Mutating a minibinder against an obscura-group protein

The target is a single domain-containing protein from the obscura group, possibly just one domain of it. The site lies mostly on its strands, including Thr7 to Val9, Leu11, Tyr51 to Gly54, Tyr57 and His61, with Leu36, Asp55 and Phe84 in loops.

Target sequence: MGFTPETEVSLNNYAHTAYPGRCVLDMEPSLVTLELGQGINLPNIPCVVLYCIGDGYGALHKCDHSKPPQSCRYGDFQKLDAAFPDCCQRKIICD

Starting binder, 65 residues: SLKAELLEIADEQIRIAEKMGDYKLAKAFRKNRVYREKMESESELAFAAFIDSEVLEKLEKEAAQ

All structures and binding effects here are computed, not measured. Each mutant is made from the working design, the best binder so far, and compared with it. Mutations carry forward only where I say so.

1. Alanine 28 to glutamine and phenylalanine 29 to methionine, both in helix 2. Ala28 sits against target Gly54 and Tyr57, and Phe29 against target Ile53. Once these are in the sequence, predicted affinity is far lower. No reliable pose emerges. Glutamine may crowd a tight spot, or methionine may replace the ring poorly.

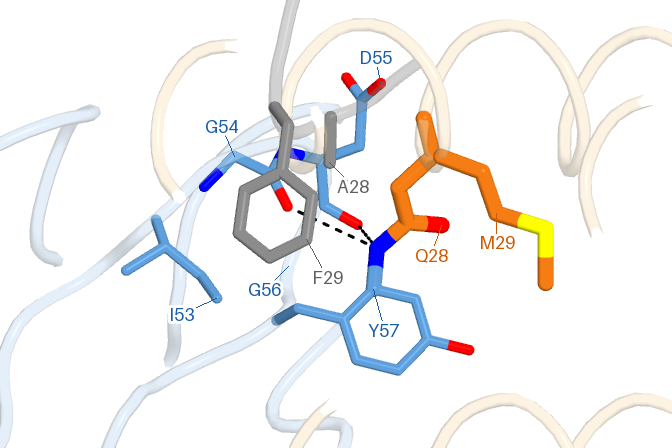
Ala28 to glutamine and Phe29 to methionine near target Ile53, Gly54 and Tyr57, with old side chains gray, new ones orange and target residues blue. Each close-up shows one of several predicted models, with close polar atoms joined by dashes; the text follows the consensus of the predictions, so the two can differ.

2. Phenylalanine 47 to leucine and glutamate 54 to alanine, in helix 3. Phe47 contacts target Tyr51, while Glu54 hydrogen-bonds to target Thr7 and rests on His61. The computed call on binding is neutral. Both replacements only graze the target, suggesting neither original side chain is essential.

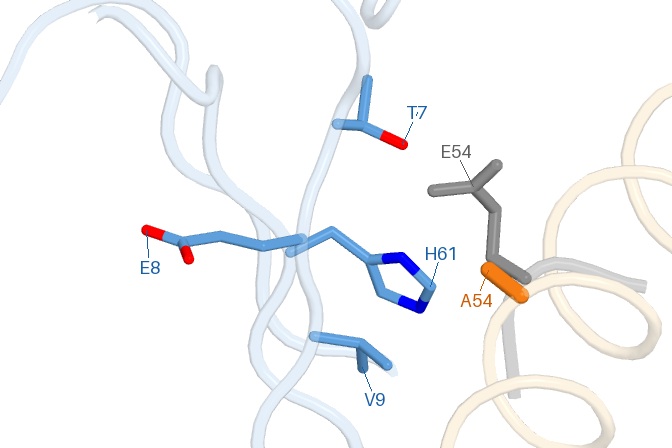
Glu54 to alanine near target Thr7, Val9 and His61.

3. Phenylalanine 29 to methionine and leucine 59 to glutamate. The originals cover target Ile53 and Leu11, respectively. This mutant is predicted to engage the target far less tightly, and its placement is uncertain. Charge beside Leu11 could be costly, but the methionine also appears in mutant 1 and is equally suspect.

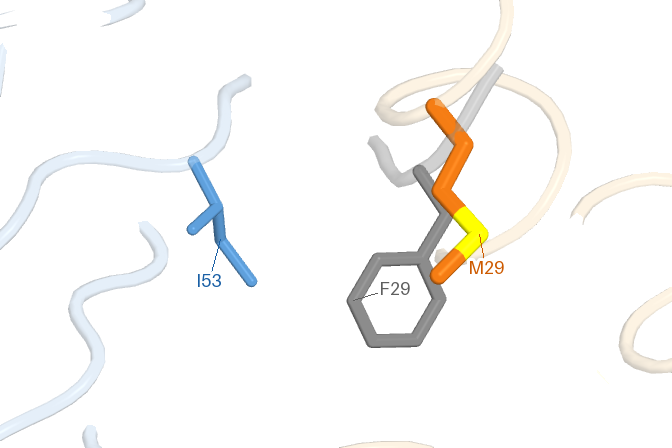
Phe29 to methionine beside target Ile53.

4. Alanine 28 to methionine and valine 55 to phenylalanine. Ala28 meets target Gly54 and Tyr57, and Val55 meets target Leu11. The modelled grip is greatly loosened, with no dependable pose. Both mutations add considerable bulk, so crowding at either position is plausible.

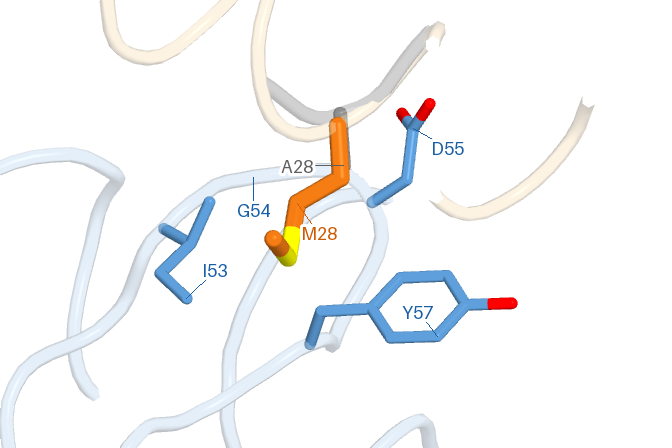
Ala28 to methionine, laid onto the earlier design's pose, near target Gly54 and Tyr57.

5. Glutamate 54 to arginine and valine 55 to aspartate. Glu54 touches target Thr7 and His61, and Val55 touches target Leu11. The predicted verdict is strongly unfavorable. Arg54 stays on His61 but loses the Thr7 bond. Asp55 hydrogen-bonds to His61 yet lies against Leu11, where shielding a charge from water is probably expensive.

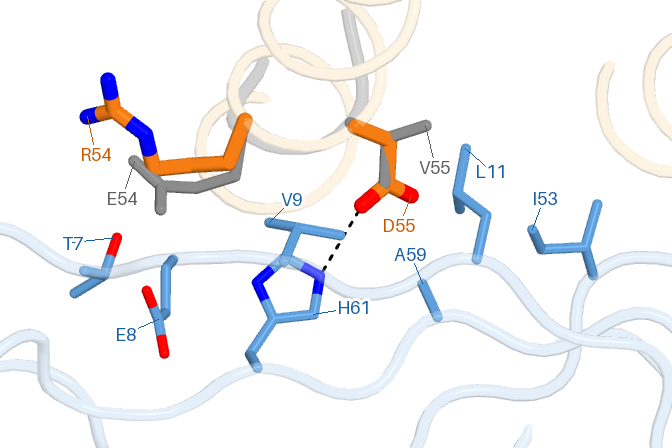
Glu54 to arginine and Val55 to aspartate near target Thr7, Leu11 and His61.

6. Glutamate 54 to leucine and leucine 59 to tyrosine. The former contacts target Thr7 and His61, the latter target Leu11. For this pair, the prediction is looser binding. Leu54 keeps only His61, and Tyr59 finds no lasting partner. Binder Leu25 now reaches Leu11, apparently without making up for the losses.

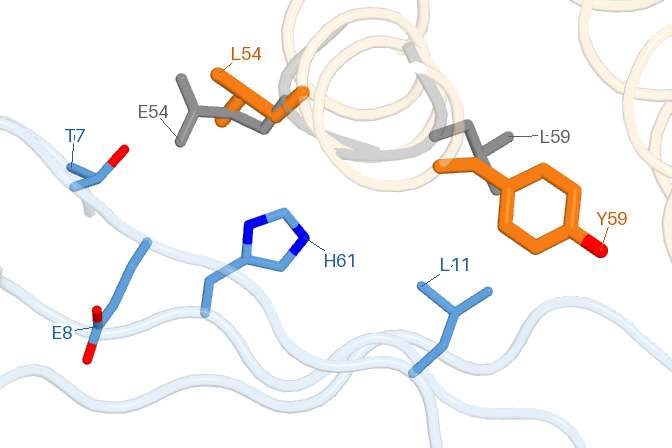
Glu54 to leucine and Leu59 to tyrosine near target Thr7, Leu11 and His61.

7. Lysine 24 to isoleucine, lysine 31 to arginine and lysine 58 to tryptophan. These lysines respectively touch target Tyr57, form a salt bridge with target Asp55 and lie on target Val9. With all three in place, expected affinity drops sharply. Those contacts survive, but Trp58 spreads onto Leu11 while binder Leu59 leaves it. That displacement may matter, though the contacts hardly explain so large a drop.

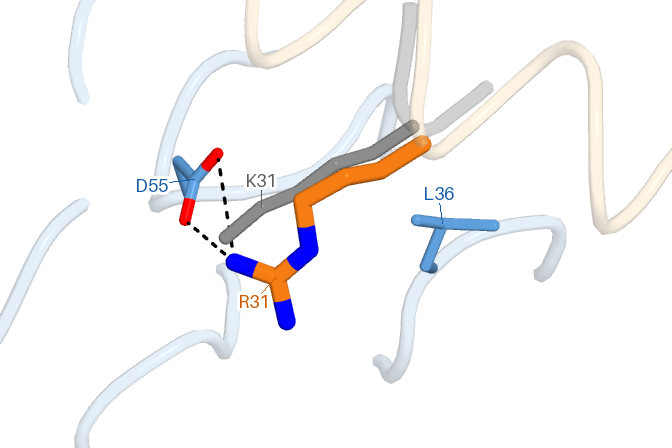
Lys31 to arginine near target Leu36 and Asp55.

8. Lysine 31 to proline and phenylalanine 50 to tyrosine. Lys31 pairs with target Asp55, and Phe50 lies against target Phe84 and Pro85. The computed call is unfavorable. Tyr50 keeps its partners and adds a hydrogen bond to target Thr7. Pro31 touches target Leu36 but gives up the salt bridge and may strain helix 2, making it the likelier culprit.

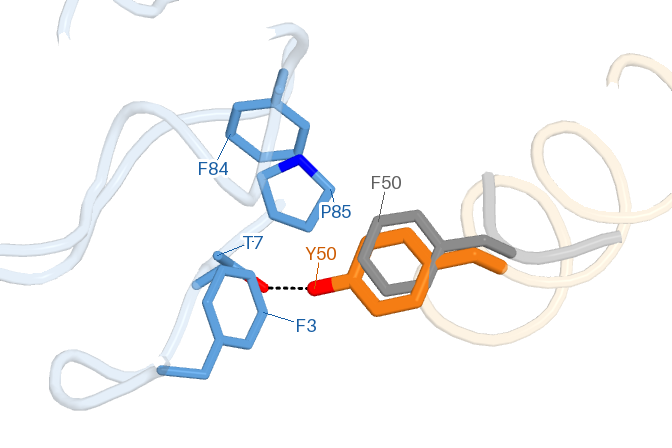
Phe50 to tyrosine near target Thr7, Phe84 and Pro85.

9. Lysine 31 to tryptophan and tyrosine 35 to arginine. Lys31 pairs with target Asp55, and Tyr35 covers target Leu36 and Gly37. This mutant is predicted to hold the target much less tightly. Trp31 makes no stable contact, while Arg35 keeps both neighbors and hydrogen-bonds to the backbone of target Ile53. Losing the charge pair or the tyrosine ring could be responsible.

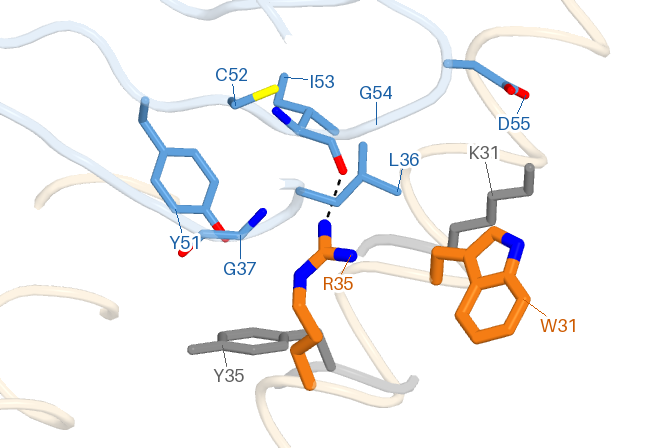
Lys31 to tryptophan and Tyr35 to arginine near target Leu36, Gly37, Ile53 and Asp55.

10. Isoleucine 51 to leucine and valine 55 to isoleucine. Ile51 rests on target Tyr51 and His61, and Val55 on target Leu11. The modelled grip is tightened, and this becomes the working design. Leu51 adds target Phe84, Ile55 adds target Val9 and Ala59, and binder Glu54 gains a hydrogen bond to His61. Modest nonpolar changes seem to fill this surface better, though their contributions can't be separated.

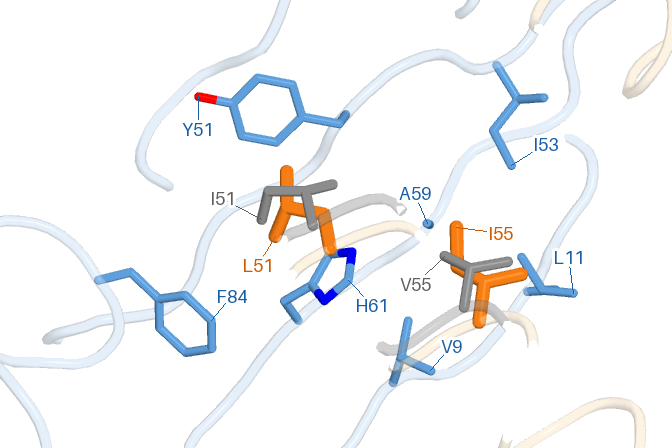
Ile51 to leucine and Val55 to isoleucine among target Val9, Leu11, Tyr51, Ala59, His61 and Phe84.

11. Leucine 25 to alanine and lysine 27 to methionine, in helix 2. Leu25 leans on target Tyr57, while Lys27 only brushes target Asp55. The predicted verdict is unfavorable. Ala25 scarcely reaches the ring and Met27 remains peripheral, so lost nonpolar contact is the simplest reading.

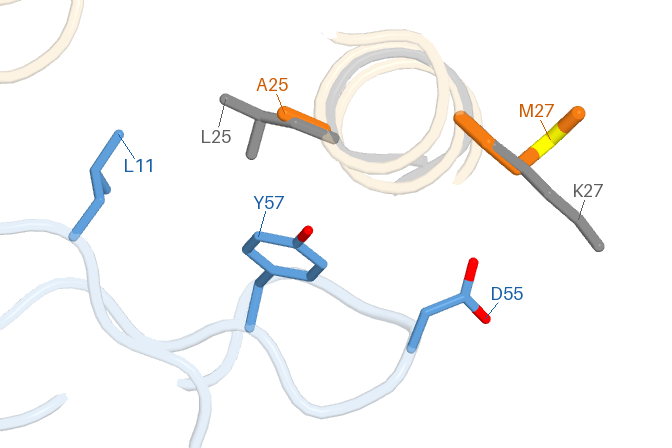
Leu25 to alanine and Lys27 to methionine near target Asp55 and Tyr57.

12. Asparagine 32 to leucine and aspartate 52 to histidine. Asn32 touches target Ile53, and Asp52 has no regular partner. Here the prediction is about the same binding. Leu32 contacts target Leu36, Tyr51 and Ile53, and His52 lies against Tyr51 and hydrogen-bonds to it. Binder Tyr35 leaves Leu36 and Phe47 leaves Tyr51, so gains and losses may cancel.

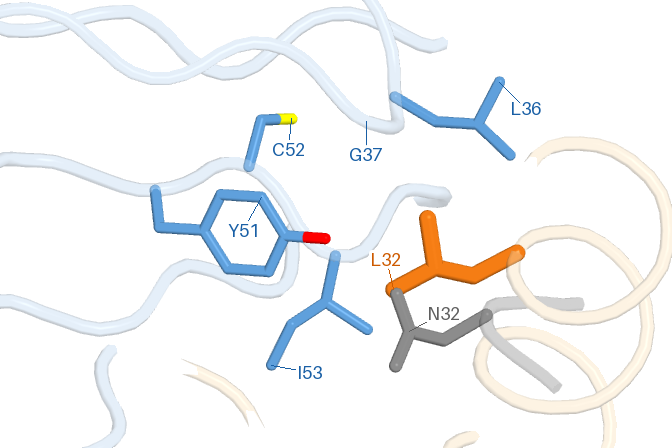
Asn32 to leucine near target Leu36, Tyr51 and Ile53.

13. Lysine 24 to glycine, alanine 49 to isoleucine and aspartate 52 to histidine. Lys24 rests on target Tyr57, and the other two have no consistent target contact. Once these are in, predicted affinity is higher, and all three carry forward. His52 again engages target Tyr51, while Ile49 stays off the interface. Gly24 hardly touches Tyr57, but binder Asp22 and the Leu25 backbone now hydrogen-bond to it. Glycine may make room for that approach, although no mutation is tested alone.

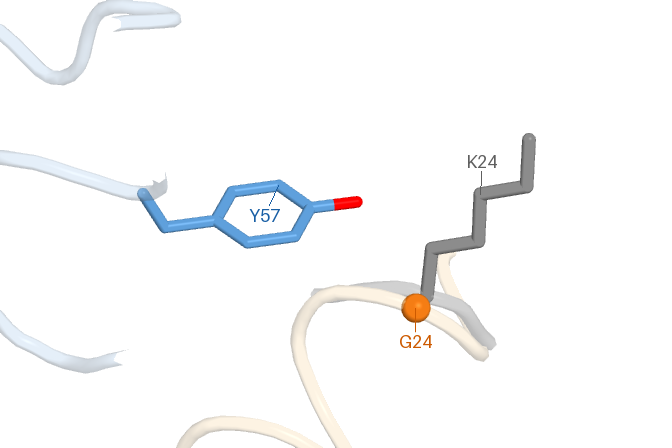
Lys24 to glycine beside target Tyr57.

14. Glycine 24 to proline, histidine 52 to asparagine and alanine 63 to leucine. Gly24 grazes target Tyr57, His52 bonds to target Tyr51, and Ala63 has no steady partner. The computed call is neutral. Asn52 preserves the Tyr51 interactions and Leu63 stays clear. Pro24 settles against Tyr57, perhaps compensating for the loss of both hydrogen bonds to it.

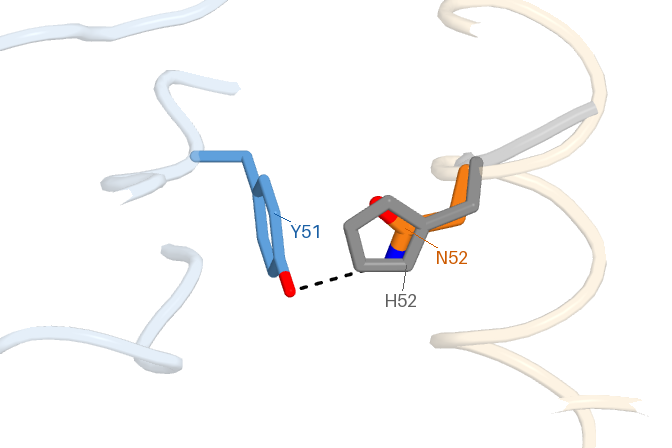
His52 to asparagine beside target Tyr51.

15. Alanine 28 to proline and leucine 59 to arginine. Ala28 sits on target Gly54 and Tyr57, and Leu59 on target Leu11. This mutant is expected to bind far less tightly, and no trustworthy pose appears. Proline could distort helix 2, and arginine brings charge to a nonpolar contact.

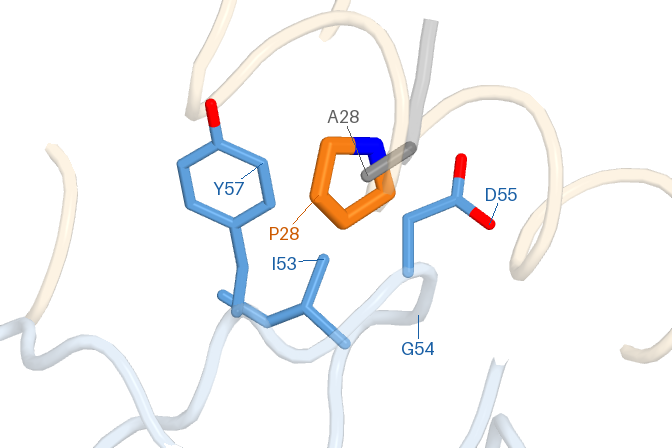
Ala28 to proline, laid onto the earlier design's pose, near target Gly54 and Tyr57.

16. Histidine 52 to serine and glutamate 54 to glutamine. His52 engages target Tyr51, while Glu54 now hydrogen-bonds to target Thr7 and His61 and touches Val9. The modelled grip is loosened. Gln54 keeps only the Thr7 bond, and Ser52 loses Tyr51. Since alanine at 54 is tolerated in mutant 2, I suspect serine is too short.

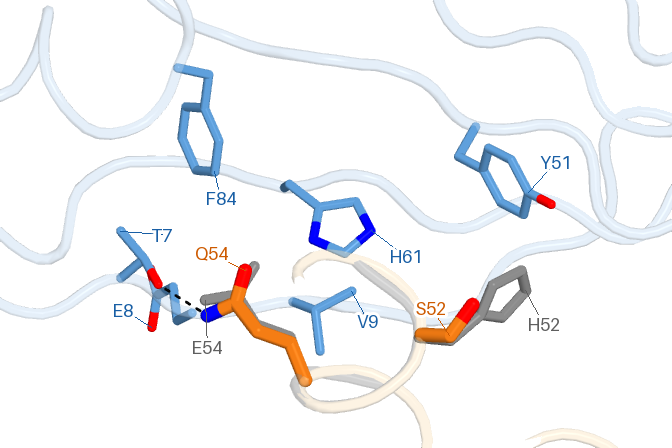
His52 to serine and Glu54 to glutamine near target Thr7, Tyr51 and His61.

17. Glycine 24 to proline, asparagine 32 to glutamine and glutamate 54 to arginine. Gly24 skims target Tyr57. Asn32 now touches target Leu36 and bonds to Tyr51 and the Ile53 backbone, and Glu54 bonds to target Thr7 and His61. The predicted verdict is neutral. Pro24 again trades the Tyr57 hydrogen bonds for packing, Gln32 adds a bond to the target's Cys52 backbone, and Arg54 makes only glancing contact. Tolerance of arginine here points toward the aspartate as mutant 5's main problem.

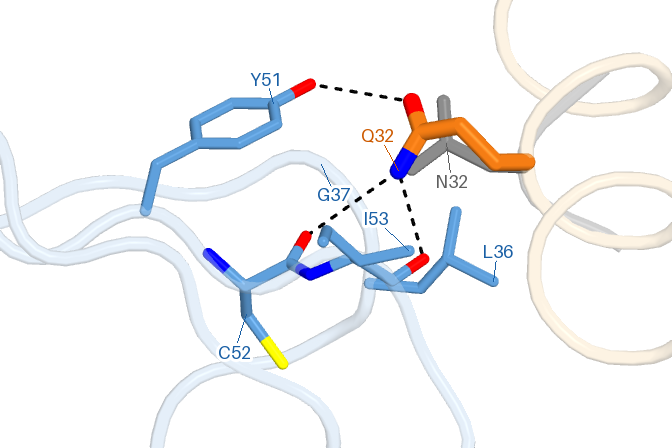
Asn32 to glutamine near target Leu36, Tyr51, Cys52 and Ile53.

The best design overall is mutant 13, carrying Gly24, Ile49, Leu51, His52 and Ile55. It is predicted to bind far better than the start, with a confidently modelled interface.

Final sequence: SLKAELLEIADEQIRIAEKMGDYGLAKAFRKNRVYREKMESESELAFAIFLHSEILEKLEKEAAQ

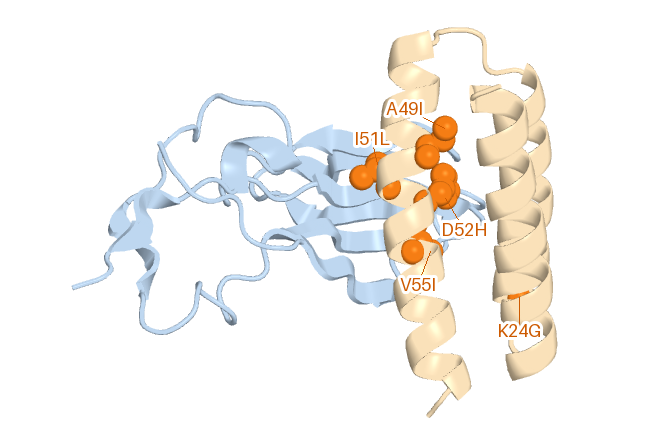
The final complex, with the target pale blue, the binder pale orange and side chains that differ from the start as orange spheres.

The mutations all come in combinations, so advice on single positions is inference. On binder helix 3, the predictions favor medium-sized nonpolar side chains: Leu51 against target Tyr51, His61 and Phe84, and Ile55 and Leu59 against target Leu11. They also favor retaining Phe50 by target Phe84 and Pro85, and a hydrogen-bonding residue at 52 that reaches target Tyr51, such as histidine or asparagine.

On helix 2, they favor glycine or proline at 24, Leu25 on target Tyr57, a small Ala28 over target Gly54, Phe29 on target Ile53, Lys31 opposite target Asp55, and Tyr35 over target Leu36. Positions 32, 47 and 54 look more forgiving. The predictions argue against bulk at 28, charges or large rings at 55, 58's tryptophan and any tested replacement of Leu59, as well as proline at 28 or 31.